Target, a DUF3024 domain-containing protein from Chloroflexota: MTPDDFERDVRAIVAAWAYICWIYLLDKTKRAVKMRLHIDNECFVQVYANLQKSLISYTLVLNRTRIYGRDYDGGKWHRHPYDAPESHDFSDEGSRETSLSEFLAEAQLILQASGIL

Starting minibinder: ADDLDEFDEEDDERSRAVSEAFEALVRALKSGDDESFEENLEKFFKIFGDNGDQAEEMLEFVLPKARRA

Computed backbone of the complex, before any changes:
Amino acid sequence: MTPDDFERDVRAIVAAWAYICWIYLLDKTKRAVKMRLHIDNECFVQVYANLQKSLISYTLVLNRTRIYGRDYDGGKWHRHPYDAPESHDFSDEGSRETSLSEFLAEAQLILQASGIL
Amino acid sequence: ADDLDEFDEEDDERSRAVSEAFEALVRALKSGDDESFEENLEKFFKIFGDNGDQAEEMLEFVLPKARRA
């Protein structure tokens, strides 16, 4: 999979999620892609992938602060839970393989519960 | 643990400049002020410089979303 393929896949997935209002491609190199999937100016899902190192980061950001996240690093997933975003959750739920679609569903629920959506 | 979601200040500034210009453009569109819309459209494209294709993609993305309102 190339960075171009990854970007195309992200854009195809996001098309199904009405609460995402625009996409901004921050950076794309031979090995990595960084994109922001915006709900508004202060709220977005940041997607980072290093395709050479098999690193993935999904981050829900509100007012310049991570409020939720899931990362794939070292062959394992972990979560930054909403009630403790600074912590690393390696429980069964935190280590569960998570697709971008699944992360966007979680993010939507969090934003709805927070009154943002 | 490896923290992969840090906010690069330079990335954040670029993203905010784009977002602010886009918001101004959407406000002008909703107001029906054609002169303001044209001014903001010019400013929006200037932010992208040589990357006008991304600017066009952002504009096209908004149009389908606006129909649901």

All structures and binding effects described here are computed, not measured.

## Step 1: position 4

L4→H replaces a leucine in the binder's N-terminal loop that rests against target L55. Predicted binding is unchanged. The histidine finds no lasting partner, suggesting that the leucine contact matters little. The starting sequence remains the working design.

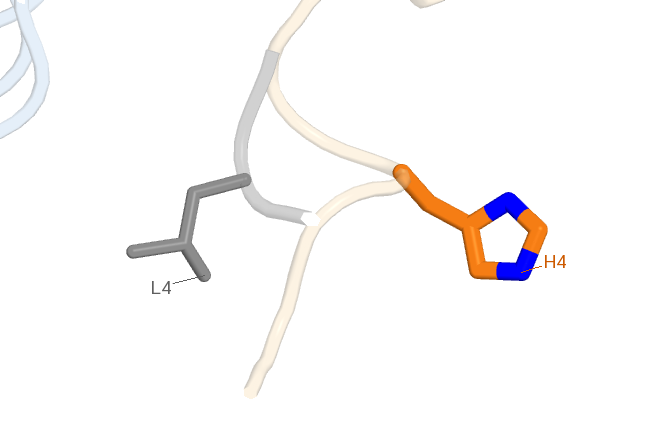
L4→H, with no target residue near enough to draw; close-ups show old side chains in gray, new ones in orange and target residues in blue. Throughout, dashed lines are the polar contacts of just the one model drawn; the text counts only contacts that most of the models share.

## Step 2: positions 4 and 6

L4→H + E6→V repeats that mutation and also replaces a loop glutamate that grazes target Q46. Predicted binding is improved, and this becomes the working design. H4 now meets target K34, while V6 lies against target T59. Since L4→H alone made no difference, the small nonpolar valine probably helps, by itself or together with the histidine.

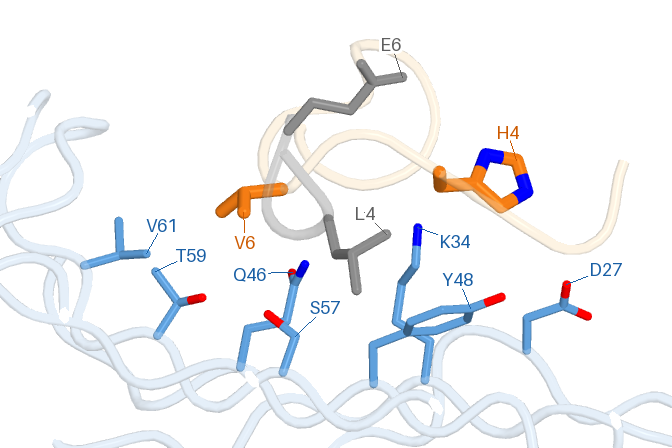
L4→H + E6→V, with target K34, Q46, Y48 and T59.

## Step 3: positions 4, 12, 15 and 54

Next comes H4→V + D12→E + S15→V + Q54→F. On the target, H4 touches K34 and D12 forms a salt bridge with R36. S15 contacts Y24 and R36 and hydrogen-bonds to H38, while Q54 lies against Y24 and L25, bonding to the latter's backbone.

The set is predicted to impair binding severely and is dropped. No reliable pose emerges. Valine and phenylalanine cannot make side-chain hydrogen bonds, which may contribute.

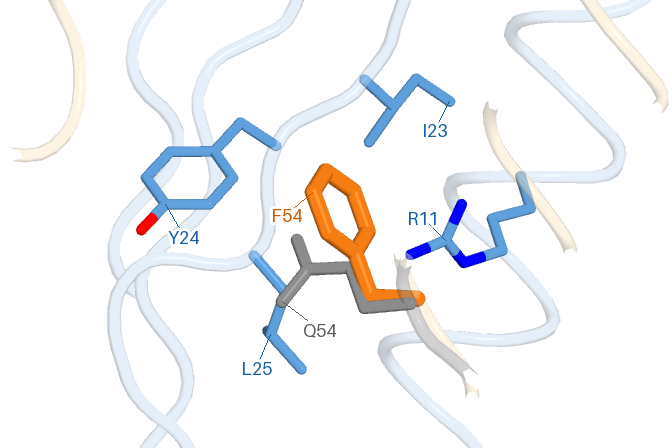
Q54→F overlaid on the earlier pose, with target R11, I23, Y24 and L25.

## Step 4: position 3

D3→E lengthens a loop residue that hydrogen-bonds to target Y48 and pairs with target K53. Predicted binding stays about level, so the working design stands. E3 keeps neither contact, which suggests both are dispensable.

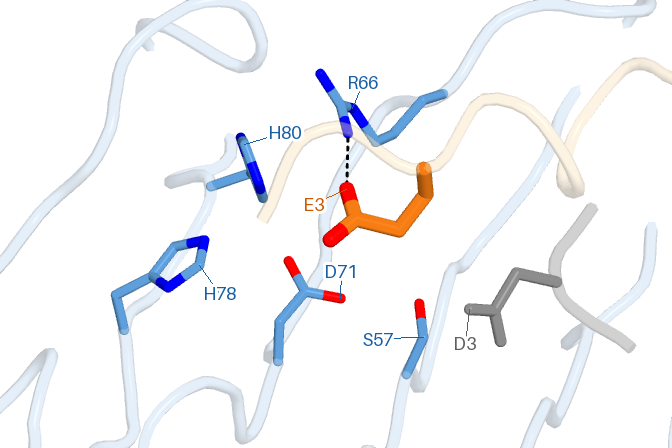
D3→E, with target S57, R66, D71, H78 and H80.

## Step 5: positions 3 and 15

D3→E + S15→T combines the same mutation with one at the helix 1 serine that contacts target Y24, R36 and H38. Predicted binding is reduced, and the pair is set aside. E3 only brushes target R66; T15 hydrogen-bonds to R36 but loses Y24 and H38. As D3→E alone was neutral, threonine seems to fit poorly in this background.

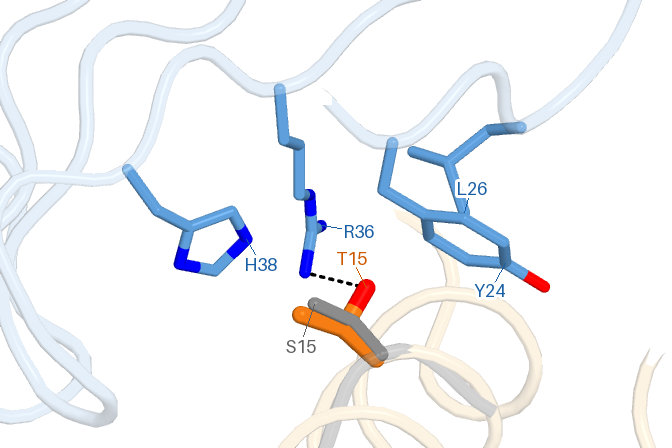
S15→T, with target Y24, L26, R36 and H38.

## Step 6: positions 7 and 19

In F7→E + S19→L, the loop phenylalanine starts out against target V61, R64, T65 and R66, and the helix 1 serine against target W22 and N41. Predicted binding is sharply reduced, with no dependable pose, and neither mutation is kept. Losing the ring's broad contact could explain this, as could crowding by leucine.

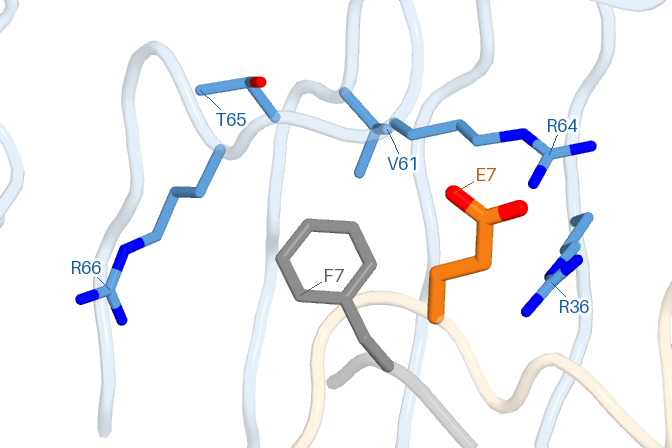
F7→E, with target V61, R64, T65 and R66.

## Step 7: position 57

E57→Q neutralizes a helix 3 glutamate that forms a salt bridge with target R11 but also lies near target E7. This is predicted to improve binding and joins the working design. Q57 still rests against R11, so relief from repulsion by E7 apparently outweighs the lost salt bridge.

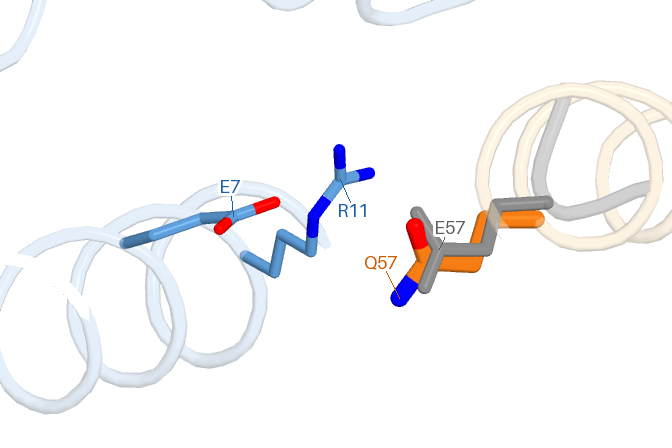
E57→Q, with target E7 and R11.

## Step 8: positions 5, 7, 14 and 54

This step tries D5→A + F7→E + R14→W + Q54→L. D5 skims target K34, and F7 covers target V61 and R64 through R66. R14 and Q54 both touch target Y24 and hydrogen-bond to the target backbone, at L26 and L25 respectively.

Predicted binding falls steeply, and the variant is discarded. Without a trustworthy pose the cause is uncertain, though both backbone-binding side chains and the phenylalanine are gone.

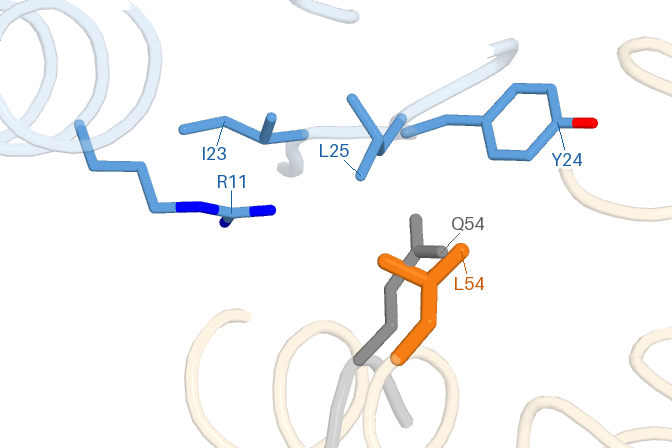
Q54→L, with target R11, I23, Y24 and L25.

## Step 9: positions 3, 11, 18 and 65

D3→E + D11→E + V18→A + K65→Q spans the loop and two helices. D3 hydrogen-bonds to target Y48, D11 touches target L26 and pairs with K34, V18 sits against target Y24, and K65 has no stable partner.

Predicted binding is improved, and all four enter the working design. E3 forms a salt bridge with target R66. E11 keeps its partners and lies more fully against K34, despite nearing target D27. A18 retains Y24, and Q65 hydrogen-bonds to the backbone of target C21. Binder R68 also gains a bond to the backbone of target A18. These additions may explain the gain, but no single mutation can be credited.

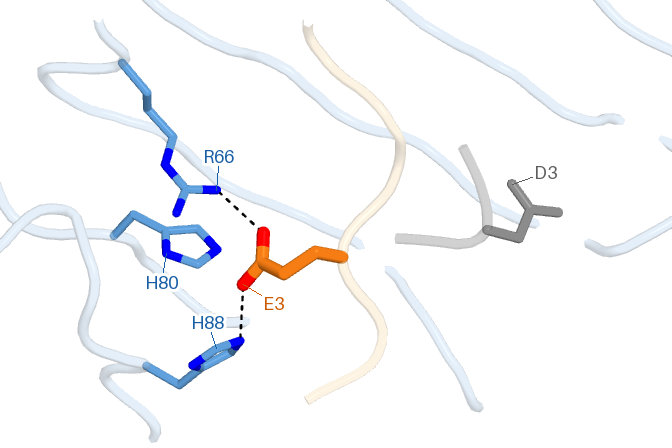
D3→E, with target R66, H80 and H88.

## Step 10: positions 14 and 18

R14→G + A18→F removes the arginine bonded to target L26's backbone and enlarges the alanine facing target Y24. The pair is predicted to impair binding greatly and is not adopted. No convincing pose is found. Glycine forfeits the bond and may loosen helix 1, while phenylalanine may be too bulky beside Y24.

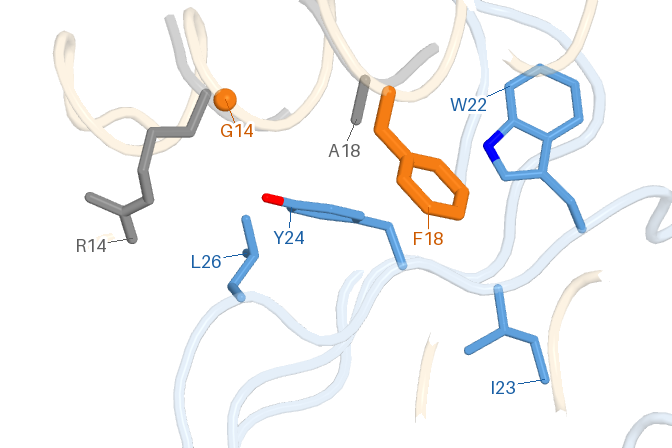
R14→G + A18→F, with target W22, I23, Y24 and L26.

## Step 11: positions 18 and 57

A18→Q + Q57→G alters the binder residues touching target Y24 and R11, respectively. Predicted binding is reduced, so both are left behind. Q18 adds a hydrogen bond to Y24, but G57 loses R11, and the binder's loop gives up several contacts. Those losses, or glycine's weak helix preference, may outweigh the new bond.

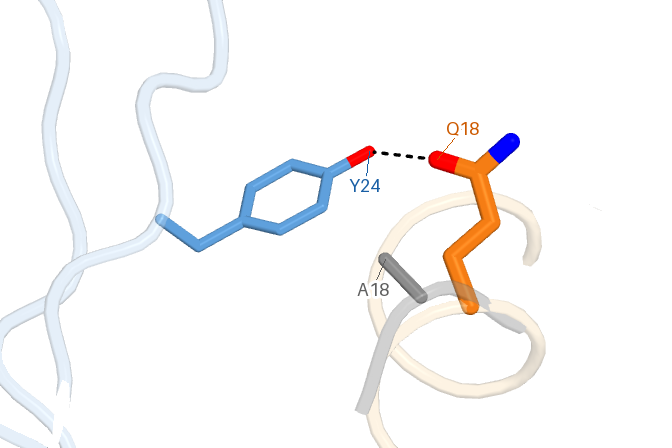
A18→Q, with target Y24.

## Step 12: position 11

E11→F replaces the glutamate that lies against target L26 and forms a salt bridge with K34, close to D27. Predicted binding is greatly reduced, and E11 stays. The ring touches all three target residues but cannot pair with the lysine's charge, so the salt bridge appears to matter more than added nonpolar surface.

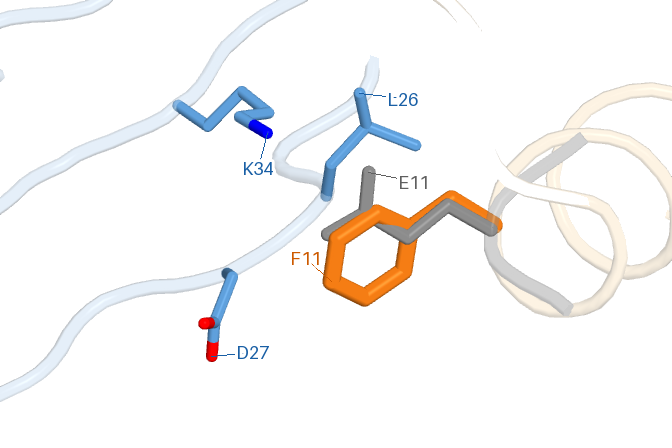
E11→F, with target L26, D27 and K34.

## Step 13: position 5

D5→W puts a large ring in place of a loop aspartate that just reaches target K34 and Q46. Predicted binding is essentially unchanged, as is the working design. W5 spreads over target Q46, T59, V61 and R66, but binder V6 and F7 lose contacts on that same patch. The loop seems merely to trade one interaction for another.

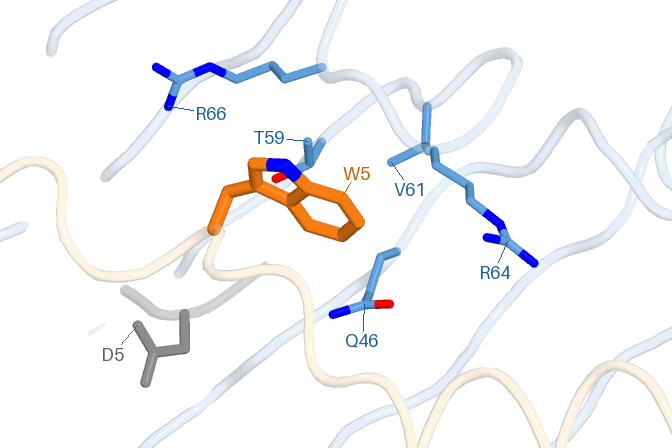
D5→W, with target Q46, T59, V61 and R66.

## Step 14: positions 3, 7, 14 and 58

Here the mutations are E3→Q + F7→D + R14→V + M58→F. On the target, E3 pairs with R66, F7 contacts V61, R64 and T65, R14 bonds to the L26 backbone, and M58 leans on W22.

Together they are predicted to impair binding heavily, and none is retained. The pose is too uncertain to interpret, although the variant again lacks F7 and R14.

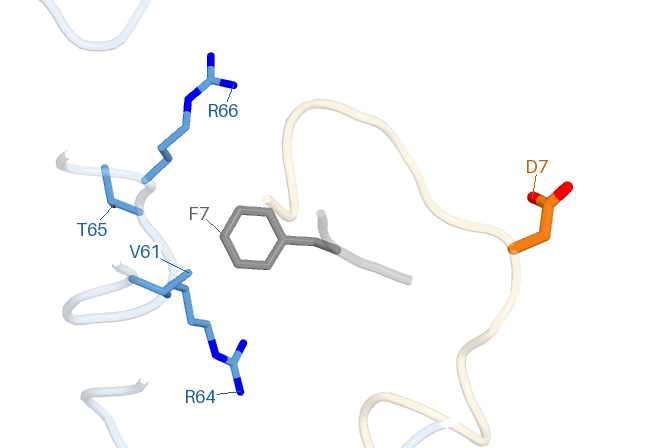
F7→D overlaid on the earlier pose, with target V61, R64, T65 and R66.

## Step 15: position 22

F22→L shrinks the helix 1 residue lying against target W22. Predicted binding drops markedly, so F22 remains. Leucine still touches the tryptophan, but binder S19 and E23 lose their contacts with it. The aromatic ring probably seats this part of the helix in a way leucine cannot.

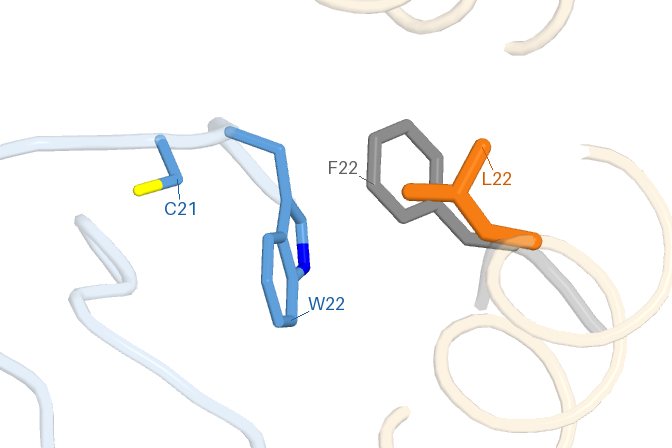
F22→L, with target C21 and W22.

## Step 16: positions 12 and 15

D12→N + S15→T changes the aspartate paired with target R36 and the serine that now touches only target Y24. Predicted binding is improved, giving a new working design. N12 and T15 both hydrogen-bond to R36, and T15 nestles against Y24 and R36. Unlike in step 5, threonine keeps Y24, so its value may depend on N12 or the intervening mutations.

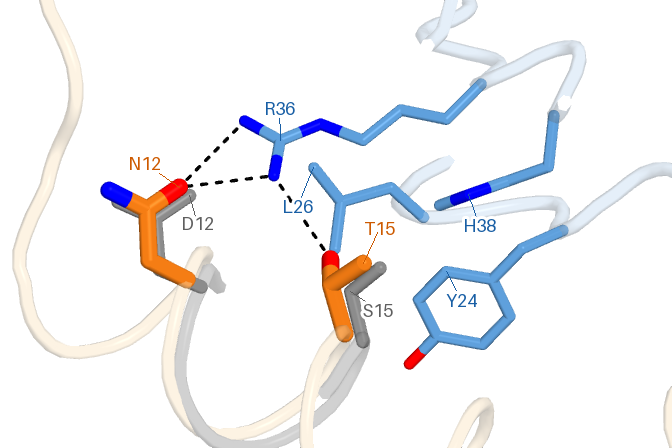
D12→N + S15→T, with target Y24, L26, R36 and H38.

## Step 17: positions 1, 41, 58 and 68

In A1→N + L41→R + M58→L + R68→K, the first two residues have no persistent target contact. M58 touches target W22, and R68 bonds to the backbone of target A18.

Predicted binding is much reduced, and the set is rejected. The binder shifts: L58 keeps W22, but binder F22 loses it, and K68 makes no backbone bond. A charge at position 41 might also disturb the binder's own fold.

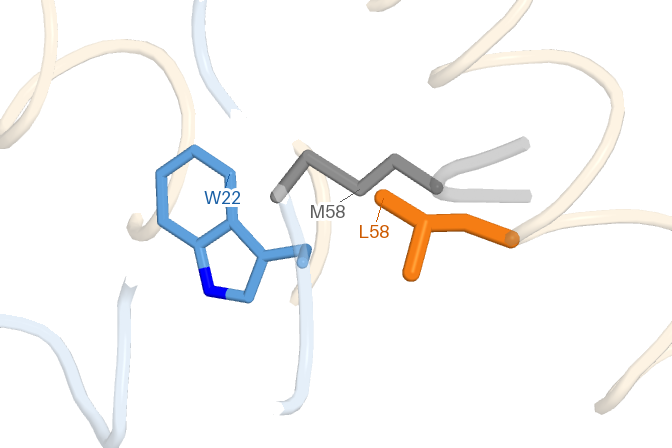
M58→L, with target W22.

## What this target wants

The best design comes from step 16, with predicted binding far above that of the start: ADEHDVFDEEENERTRAASEAFEALVRALKSGDDESFEENLEKFFKIFGDNGDQAEQMLEFVLPQARRA

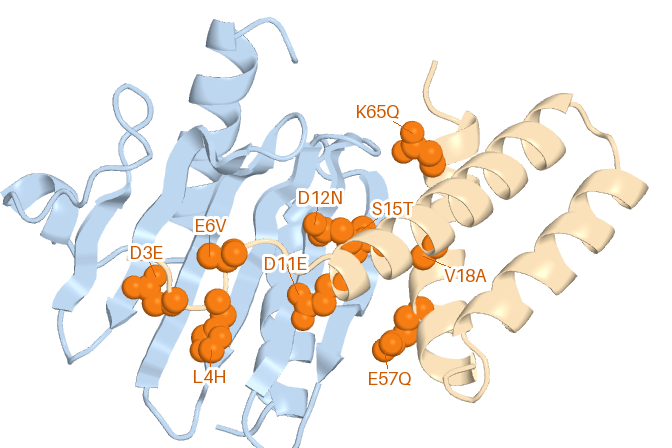
The final complex, with the target in pale blue, the binder in pale orange and mutated side chains as orange spheres.

The predictions favor nonpolar cover for the target's C21–L26 strand. Binder F22, M58 and F61 surround target W22, with an aromatic ring preferred at 22. Binder T15, A18 and F48 meet target Y24, where small side chains at 15 and 18 appear to suit.

Around this patch, they favor an acid at binder position 11 for target K34, neutral glutamine at 57 beside target E7 and R11, and N12 with T15 to hydrogen-bond to target R36. Long polar residues at 14, 54, 65 and 68 line the strand and adjoining loop, though none was tested alone. The binder's N-terminal loop tolerates changes at 3, 4 and 5, and does better with H4 and V6 together.

The clearest things to avoid are phenylalanine at 11, leucine at 22 and a negative charge at 57. Variants replacing F7, R14 or Q54 also have much weaker predicted binding, but always carry other mutations, so keeping those residues is a precaution.